Scientist: This site on an OB domain-containing protein from a Hadesarchaea archaeon sets greasy strands beside charged, polar loops. How can a nanobody accommodate both?

The target is: MEGVRLNRFLRSAYREKRIEDISVEDGRVRILGVVIDVGEVEFVIADESSQISCIADDPSKLQGLKRGDIVRVFGFPLRTVGEPKLQVDIIQKLDGLNVQLYREVQQEISWLEGMVRW

The starting nanobody, numbered sequentially, is: QVQLVESGGSLVQPGGSLRLSCAASGRDDIILKMGWFRQAPGKEREFVAAISVIFGSTNYADSAKGRFTLSRDNTKNTVYLQMNSLKPDDTAVYYCAAQTEVGTSYNAEAYAYWGQGTQVTVSS

Predicted starting complex, target first:
């Protein structure tokens, strides 16, 4: 009848982060960035704060990805000796996205979530 | 290589408005941020405003807040600086600049590419 409420508290939800704020202690994250380099199984995205290398376990996930693409990447940070890298779950190309409107909506959602926490 | 071309500088009366534009061309580097700086005669170049080309977030110098608005055309590499309530102190050559490398610096040293400038004169 109801016990459905806290299962909506999905541990797998991807938390939005700026690249500079990503830490190996983070779970699943999502980031918005521009592709600045593309390799066979690895690509680099940047936002205005920093950049991060993203590793795909399947080269087909990078099919069609090119420099200058605006993407949202869903994944989790990997423990590395140097700067963190991101293991990719999903890549979403956001052609034509109004990034400012996107951030305004996310800011409003965060405000509402803060109020509802109670 | 990135080339920046400003336009829109003019003579305007105090209290007036003016819109500057900066068109970016070239495809060797990905532009992350575009900004405006200005330099009055005998003064150092100073920051006016910057916008993230991809994300749309903006930063303004205190002298510009509330009067100037920076915006971007999502279909072009072009930014616009709408300047309202202009004062004689706004008289300067306005330069467009582009940042192509990530970093924490927000000053002129972070910008690799610069336009030739467009003159704005506020005088009666």
């Amino acid at each position: 009848m109801e016990g459905v409420r806290l299962n909506r508290f999905l541990r797998s939800a991807y938390r939005e982060k700026r690249i500079e704020d990503i830490s190996v202690e983070d779970g699943r994250v999502r980031i918005l960035g521009v592709v600045i380099d593309v390799g066979e199984v690895e690509f680099v995205i940047a936002d205005e704060s920093s950049q991060i290398s993203c590793i795909a376990d399947d080269p087909s996930k990078l099919q069609g990805l090119k420099r200058g693409d605006i993407v949202r990447v869903f994944g989790f940070p990997l423990r590395t000796v140097g700067e963190p890298k991101l293991q990719v779950d999903i890549i979403q190309k956001l052609d034509g996205l109004n990034v400012q409107l996107y951030r305004e909506v996310q800011q409003e959602i965060s405000w509402l979530e803060g109020m509802v926490r109670w | 290589q990135v080339q920046l071309v400003e336009s829109g500088g003019s003579l305007v009366q105090p209290g007036g408005s003016l819109r500057l534009s900066c068109a970016a061309s070239g495809r060797d580097d990905i532009i992350l941020k575009m900004g405006w700086f200005r330099q009055a005669p005998g003064k150092e170049r100073e920051f006016v405003a910057a916008i993230s080309v991809i994300f749309g977030s903006t930063n303004y110098a205190d002298s510009a807040k509330g009067r100037f608005t920076l915006s971007r055309d999502n279909t072009k590499n072009t930014v616009y600086l709408q300047m309202n309530s202009l004062k004689p102190d706004d008289t300067a050559v306005y330069y467009c600049a582009a940042q192509t490398e990530v970093g924490t610096s927000y000053n002129a040293e972070a910008y690799a590419y610069w336009g030739q400038g467009t003159q704005v004169t506020v005088s009666s």

Colleague: Every structure and binding outcome here is computed, not measured. The starting design has no reliable pose. Each trial alters the parent, the best design so far, and all swaps are in the binder.

Scientist: Is predicted binding diminished by Asp28→Asn with Ile30→Val, in CDR1?

Colleague: Yes, diminished. The pair removes a charge and shortens a hydrophobic side chain, but neither design docks convincingly, so contacts cannot say why.

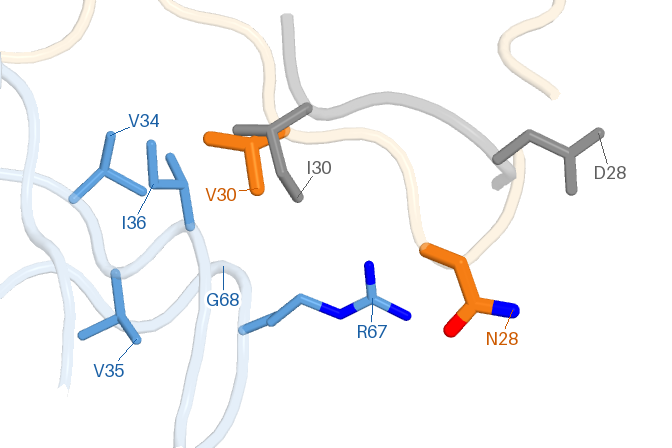
Asp28→Asn and Ile30→Val near target Val34, Ile36 and Arg67, with old side chains gray, new ones orange and target residues blue. Throughout, dashed lines are the polar contacts of just the one model drawn; a bond that most other predictions lack is treated as absent in the text.

Scientist: If we introduce Ser52→Ile in CDR2 and Gly103→Met in CDR3, should we expect improvement?

Colleague: No, expect a decline. Both add hydrophobic bulk, though without a dependable pose, crowding is only a guess.

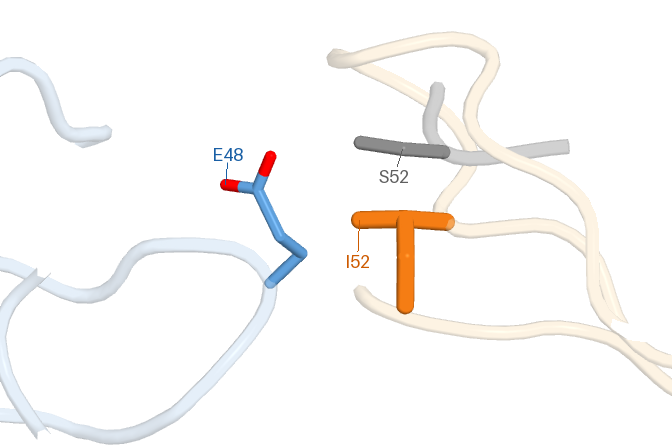
Ser52→Ile beside target Glu48.

Scientist: How would you rate Ala110→Asn, in CDR3?

Colleague: Neutral, as predicted. A methyl gives way to a polar amide, and the pose remains unresolved.

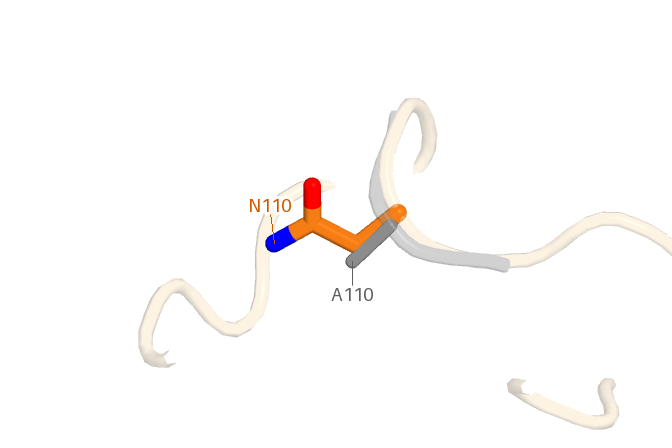
Ala110→Asn, with the old binder overlaid on the new pose and no target residue close enough to draw.

Scientist: How does binding shift, if at all, with Asp28→Ile and Ser52→Thr?

Colleague: The prediction shifts downward. Both introduce beta-branched side chains, but there is no trustworthy interface to explain the loss.

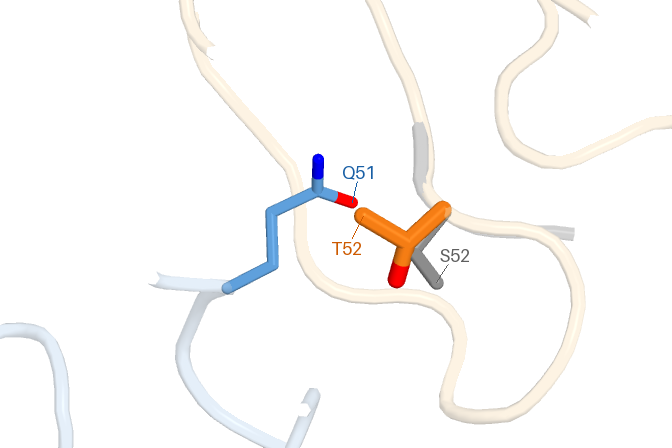
Ser52→Thr near target Gln51, with the old binder overlaid on the new pose.

Scientist: Any binding benefit from Phe55→Gln and Gly56→Phe, in CDR2?

Colleague: No predicted benefit, no harm. A pose does emerge: Gln55 grazes target Asp47, Glu48 and Arg103, while Phe56 rests against target Val99, Gln100 and Arg103, with a backbone hydrogen bond to that arginine. These contacts bring no advantage, so the starting design remains the parent.

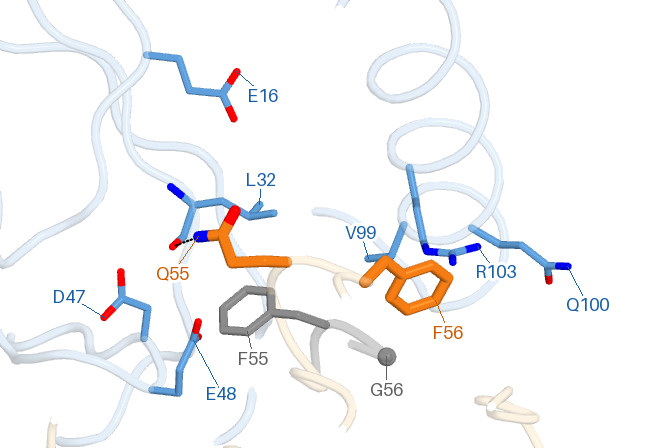
Phe55→Gln and Gly56→Phe among target Asp47, Glu48, Val99, Gln100 and Arg103.

Scientist: Is modelled binding diminished by Val53→Pro in CDR2 with Val102→Pro in CDR3?

Colleague: No, it is enhanced, and both carry forward. Where the parent had no reliable pose, Pro102 now lies against target Ser50 and Gln51. Pro53 makes no lasting contact. Proline restricts the backbone, so either swap might hold its loop in a suitable shape.

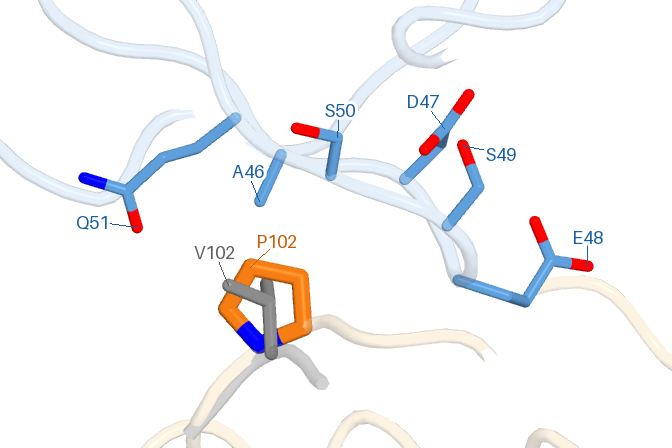
Val102→Pro beside target Ser49, Ser50 and Gln51.

Scientist: Should we expect improvement from Ser57→His, in CDR2?

Colleague: Yes, improvement is expected, and His57 joins the parent. Serine already hydrogen-bonds to target Glu48. Histidine keeps that bond and adds packing against the glutamate, which may outweigh two lost contacts: binder Phe55 with Glu48, and binder Thr104 with target Ser49.

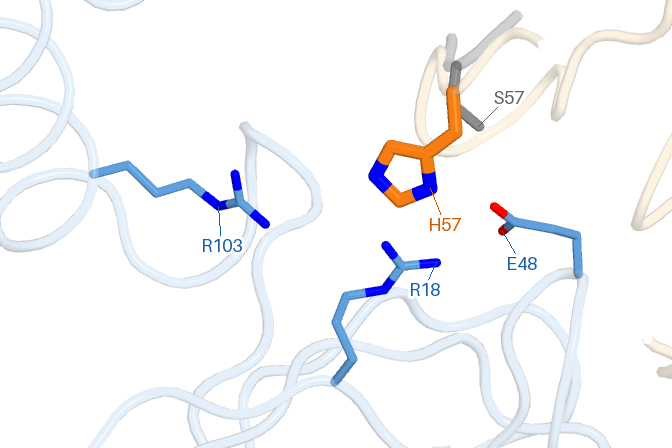
Ser57→His with target Arg18, Glu48 and Arg103.

Scientist: Rate Lys33→Arg and Met34→Ile in CDR1, with Glu101→Gln in CDR3.

Colleague: They help in the prediction, and all are kept. Arg33 packs against target Glu48 as lysine did, and adds a hydrogen bond to target Ser49, plausibly through its broader array of donors. Positions 34 and 101 have no steady contact before or after. Still, removing a negative charge could suit this acidic loop, so arginine cannot take sole credit.

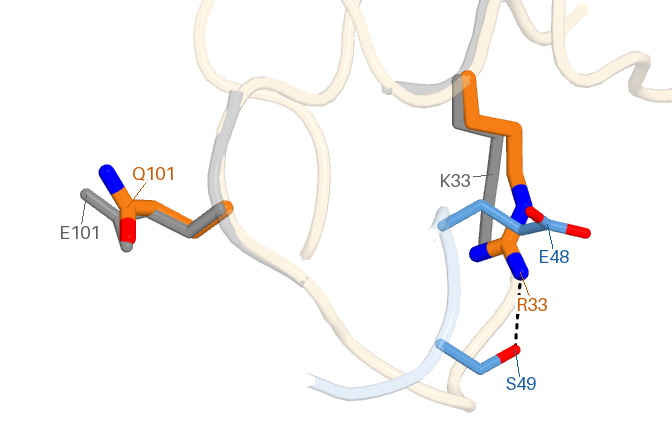
Lys33→Arg and Glu101→Gln near target Glu48 and Ser49.

Scientist: How does binding shift with Ile30→Asp, Phe55→Asn and His57→Asn?

Colleague: Sharply downward in the model, with no credible pose left. In the parent, Ile30 lies against target Val34, Ile36 and Arg67, and Phe55 covers target Leu32, Gly33, Val34 and Asp47. His57 contacts target Arg18 and Glu48. Putting polar groups on that largely hydrophobic strand surface is a likely cost, though the swaps are not separated.

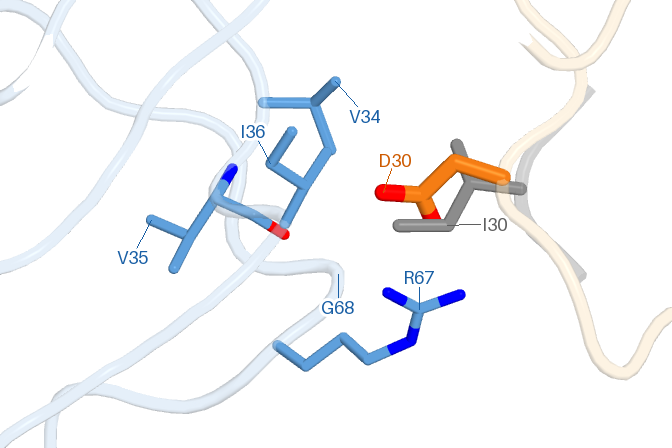
Ile30→Asp near target Val34, Ile36 and Arg67, with the variant overlaid on the parent's pose.

Scientist: Any benefit from Leu32→Lys, in CDR1?

Colleague: None. It is a large predicted liability, and the pose is lost. Binder Leu32 packs against target Glu48, so a positive charge might look attractive. But glutamate also has a nonpolar stem, which leucine may fit better, and partly burying lysine would mean stripping away its water.

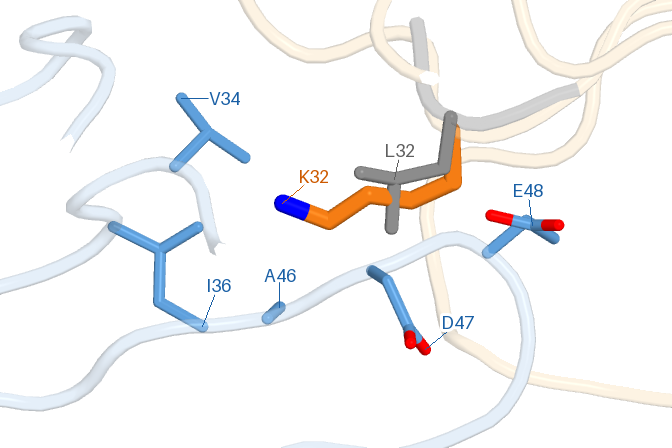
Leu32→Lys near target Val34, Ala46 and Glu48, with the variant overlaid on the parent's pose.

Scientist: Is predicted binding diminished by Ser52→Gly?

Colleague: Yes, greatly, and the binder no longer docks reliably. Ser52 sits against target Glu48. Glycine removes that side chain and may loosen CDR2. Since isoleucine and threonine also appeared in poorer variants, albeit with other swaps, serine may be about the right size.

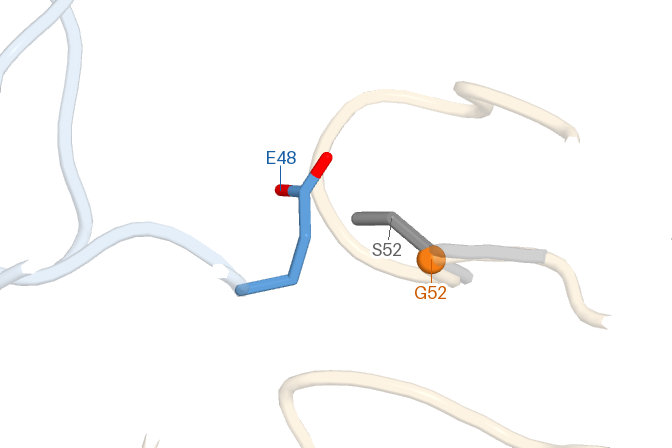
Ser52→Gly beside target Glu48, with the variant overlaid on the parent's pose.

Scientist: If we introduce Asp28→Asn alone, should the binder improve?

Colleague: No, expect no meaningful change, so Asp28 stays. Both residues hydrogen-bond to target Arg67 through their backbone, which suggests the charge is dispensable. That casts suspicion on Ile30→Val in the first trial, although the parent was different.

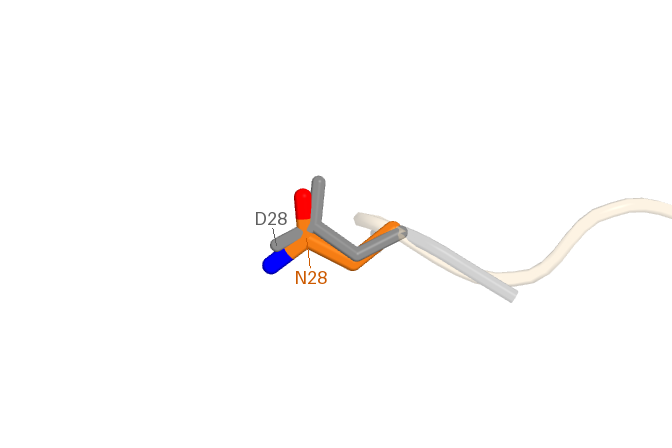
Asp28→Asn, with no target residue close enough to draw.

Scientist: What about Asp28→Val, Ile30→Lys and Phe55→Tyr: help, hurt or neutral?

Colleague: They hurt badly in the prediction, leaving no dependable pose. Lysine puts a charge where Ile30 met hydrophobic side chains and the positive target Arg67. Tyrosine adds a hydroxyl to a ring that lay on the target's strands, and valine could disturb the backbone bond to Arg67. Any of these might contribute.

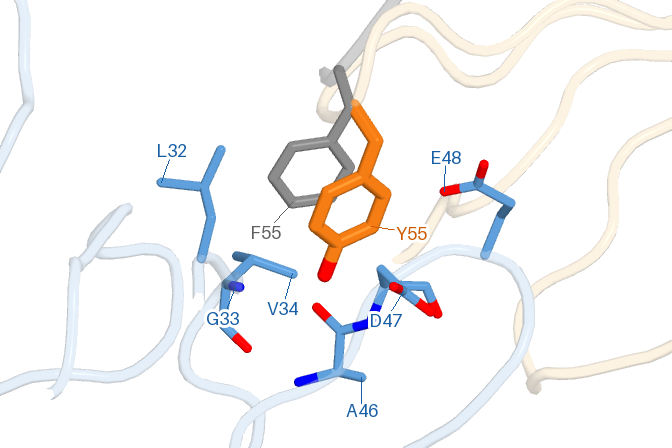
Phe55→Tyr near target Leu32, Gly33, Val34 and Asp47, with the variant overlaid on the parent's pose.

Scientist: How does binding shift with His57→Ser, plus Thr100→Val and Asn107→Ser in CDR3?

Colleague: The prediction hardly shifts, and the parent stays. Ser57 retains the hydrogen bond to target Glu48 but gives up histidine's packing on Arg18 and Glu48. Positions 100 and 107 make no persistent contact either way. Histidine's earlier advantage may depend on its surroundings, or the other swaps may compensate.

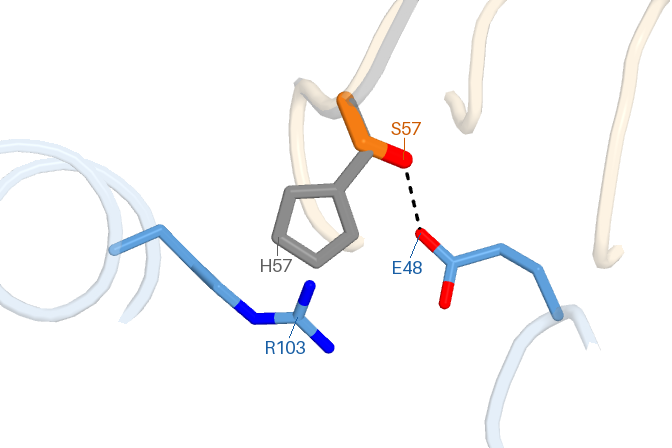
His57→Ser near target Glu48 and Arg103, with the old binder overlaid on the new pose.

Scientist: Any benefit from Asp28→Ser, Pro102→Trp and Gly103→Lys?

Colleague: None. They are a large predicted liability. Trp102 extends proline's contacts to target Glu48 and Ser49, while binder Ile30 gains target Gly68 and Phe55 gains target Glu48 and Val99. However, Gly103's backbone hydrogen bonds to the backbone of Glu48 and Ser49 disappear, and Lys103 finds no steady partner. Binder Leu32, Arg33 and Ser52 all lose their packing on Glu48, and Ser28 only brushes Arg67. The added bulk probably disrupts the close fit around that loop.

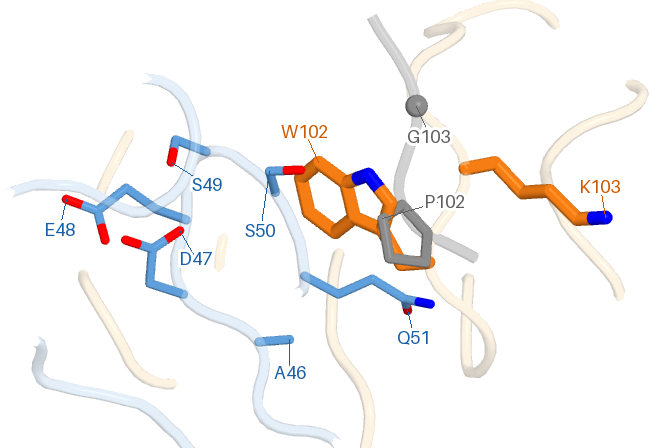
Pro102→Trp and Gly103→Lys beside the target stretch from Ala46 to Gln51.

Scientist: Which design comes out best?

Colleague: The one carrying Lys33→Arg, Met34→Ile, Val53→Pro, Ser57→His, Glu101→Gln and Val102→Pro. It is predicted to bind far better than the start, with moderate confidence in its interface.

Its sequence is: QVQLVESGGSLVQPGGSLRLSCAASGRDDIILRIGWFRQAPGKEREFVAAISPIFGHTNYADSAKGRFTLSRDNTKNTVYLQMNSLKPDDTAVYYCAAQTQPGTSYNAEAYAYWGQGTQVTVSS

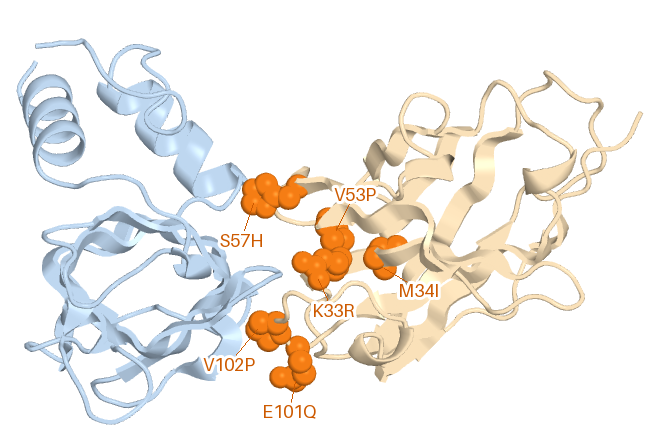
The final complex, with the target pale blue, the binder pale orange and side chains that differ from the start as orange spheres.

Scientist: So what does this target want from a binder?

Colleague: The predictions favor a close fit around target Glu48 and Ser49. That means nonpolar Leu32, small Ser52, and hydrogen-bonding side chains such as Arg33 and histidine or serine at 57. In CDR3, Gln99 and Gly103 bond to that loop's backbone, with compact Pro102 against target Ser50 and Gln51.

On the strands, they favor hydrophobic Ile30, Ile54 and Phe55 around target Val34, with Ile54 also reaching target Ile70. Position 28 bonds to target Arg67 through its backbone and accepts aspartate or asparagine.

The clearest swaps to avoid are lysine at binder position 32 and glycine at 52. From combined swaps, the predictions also discourage charge at 30, added polarity at 55 and bulk at 102 and 103.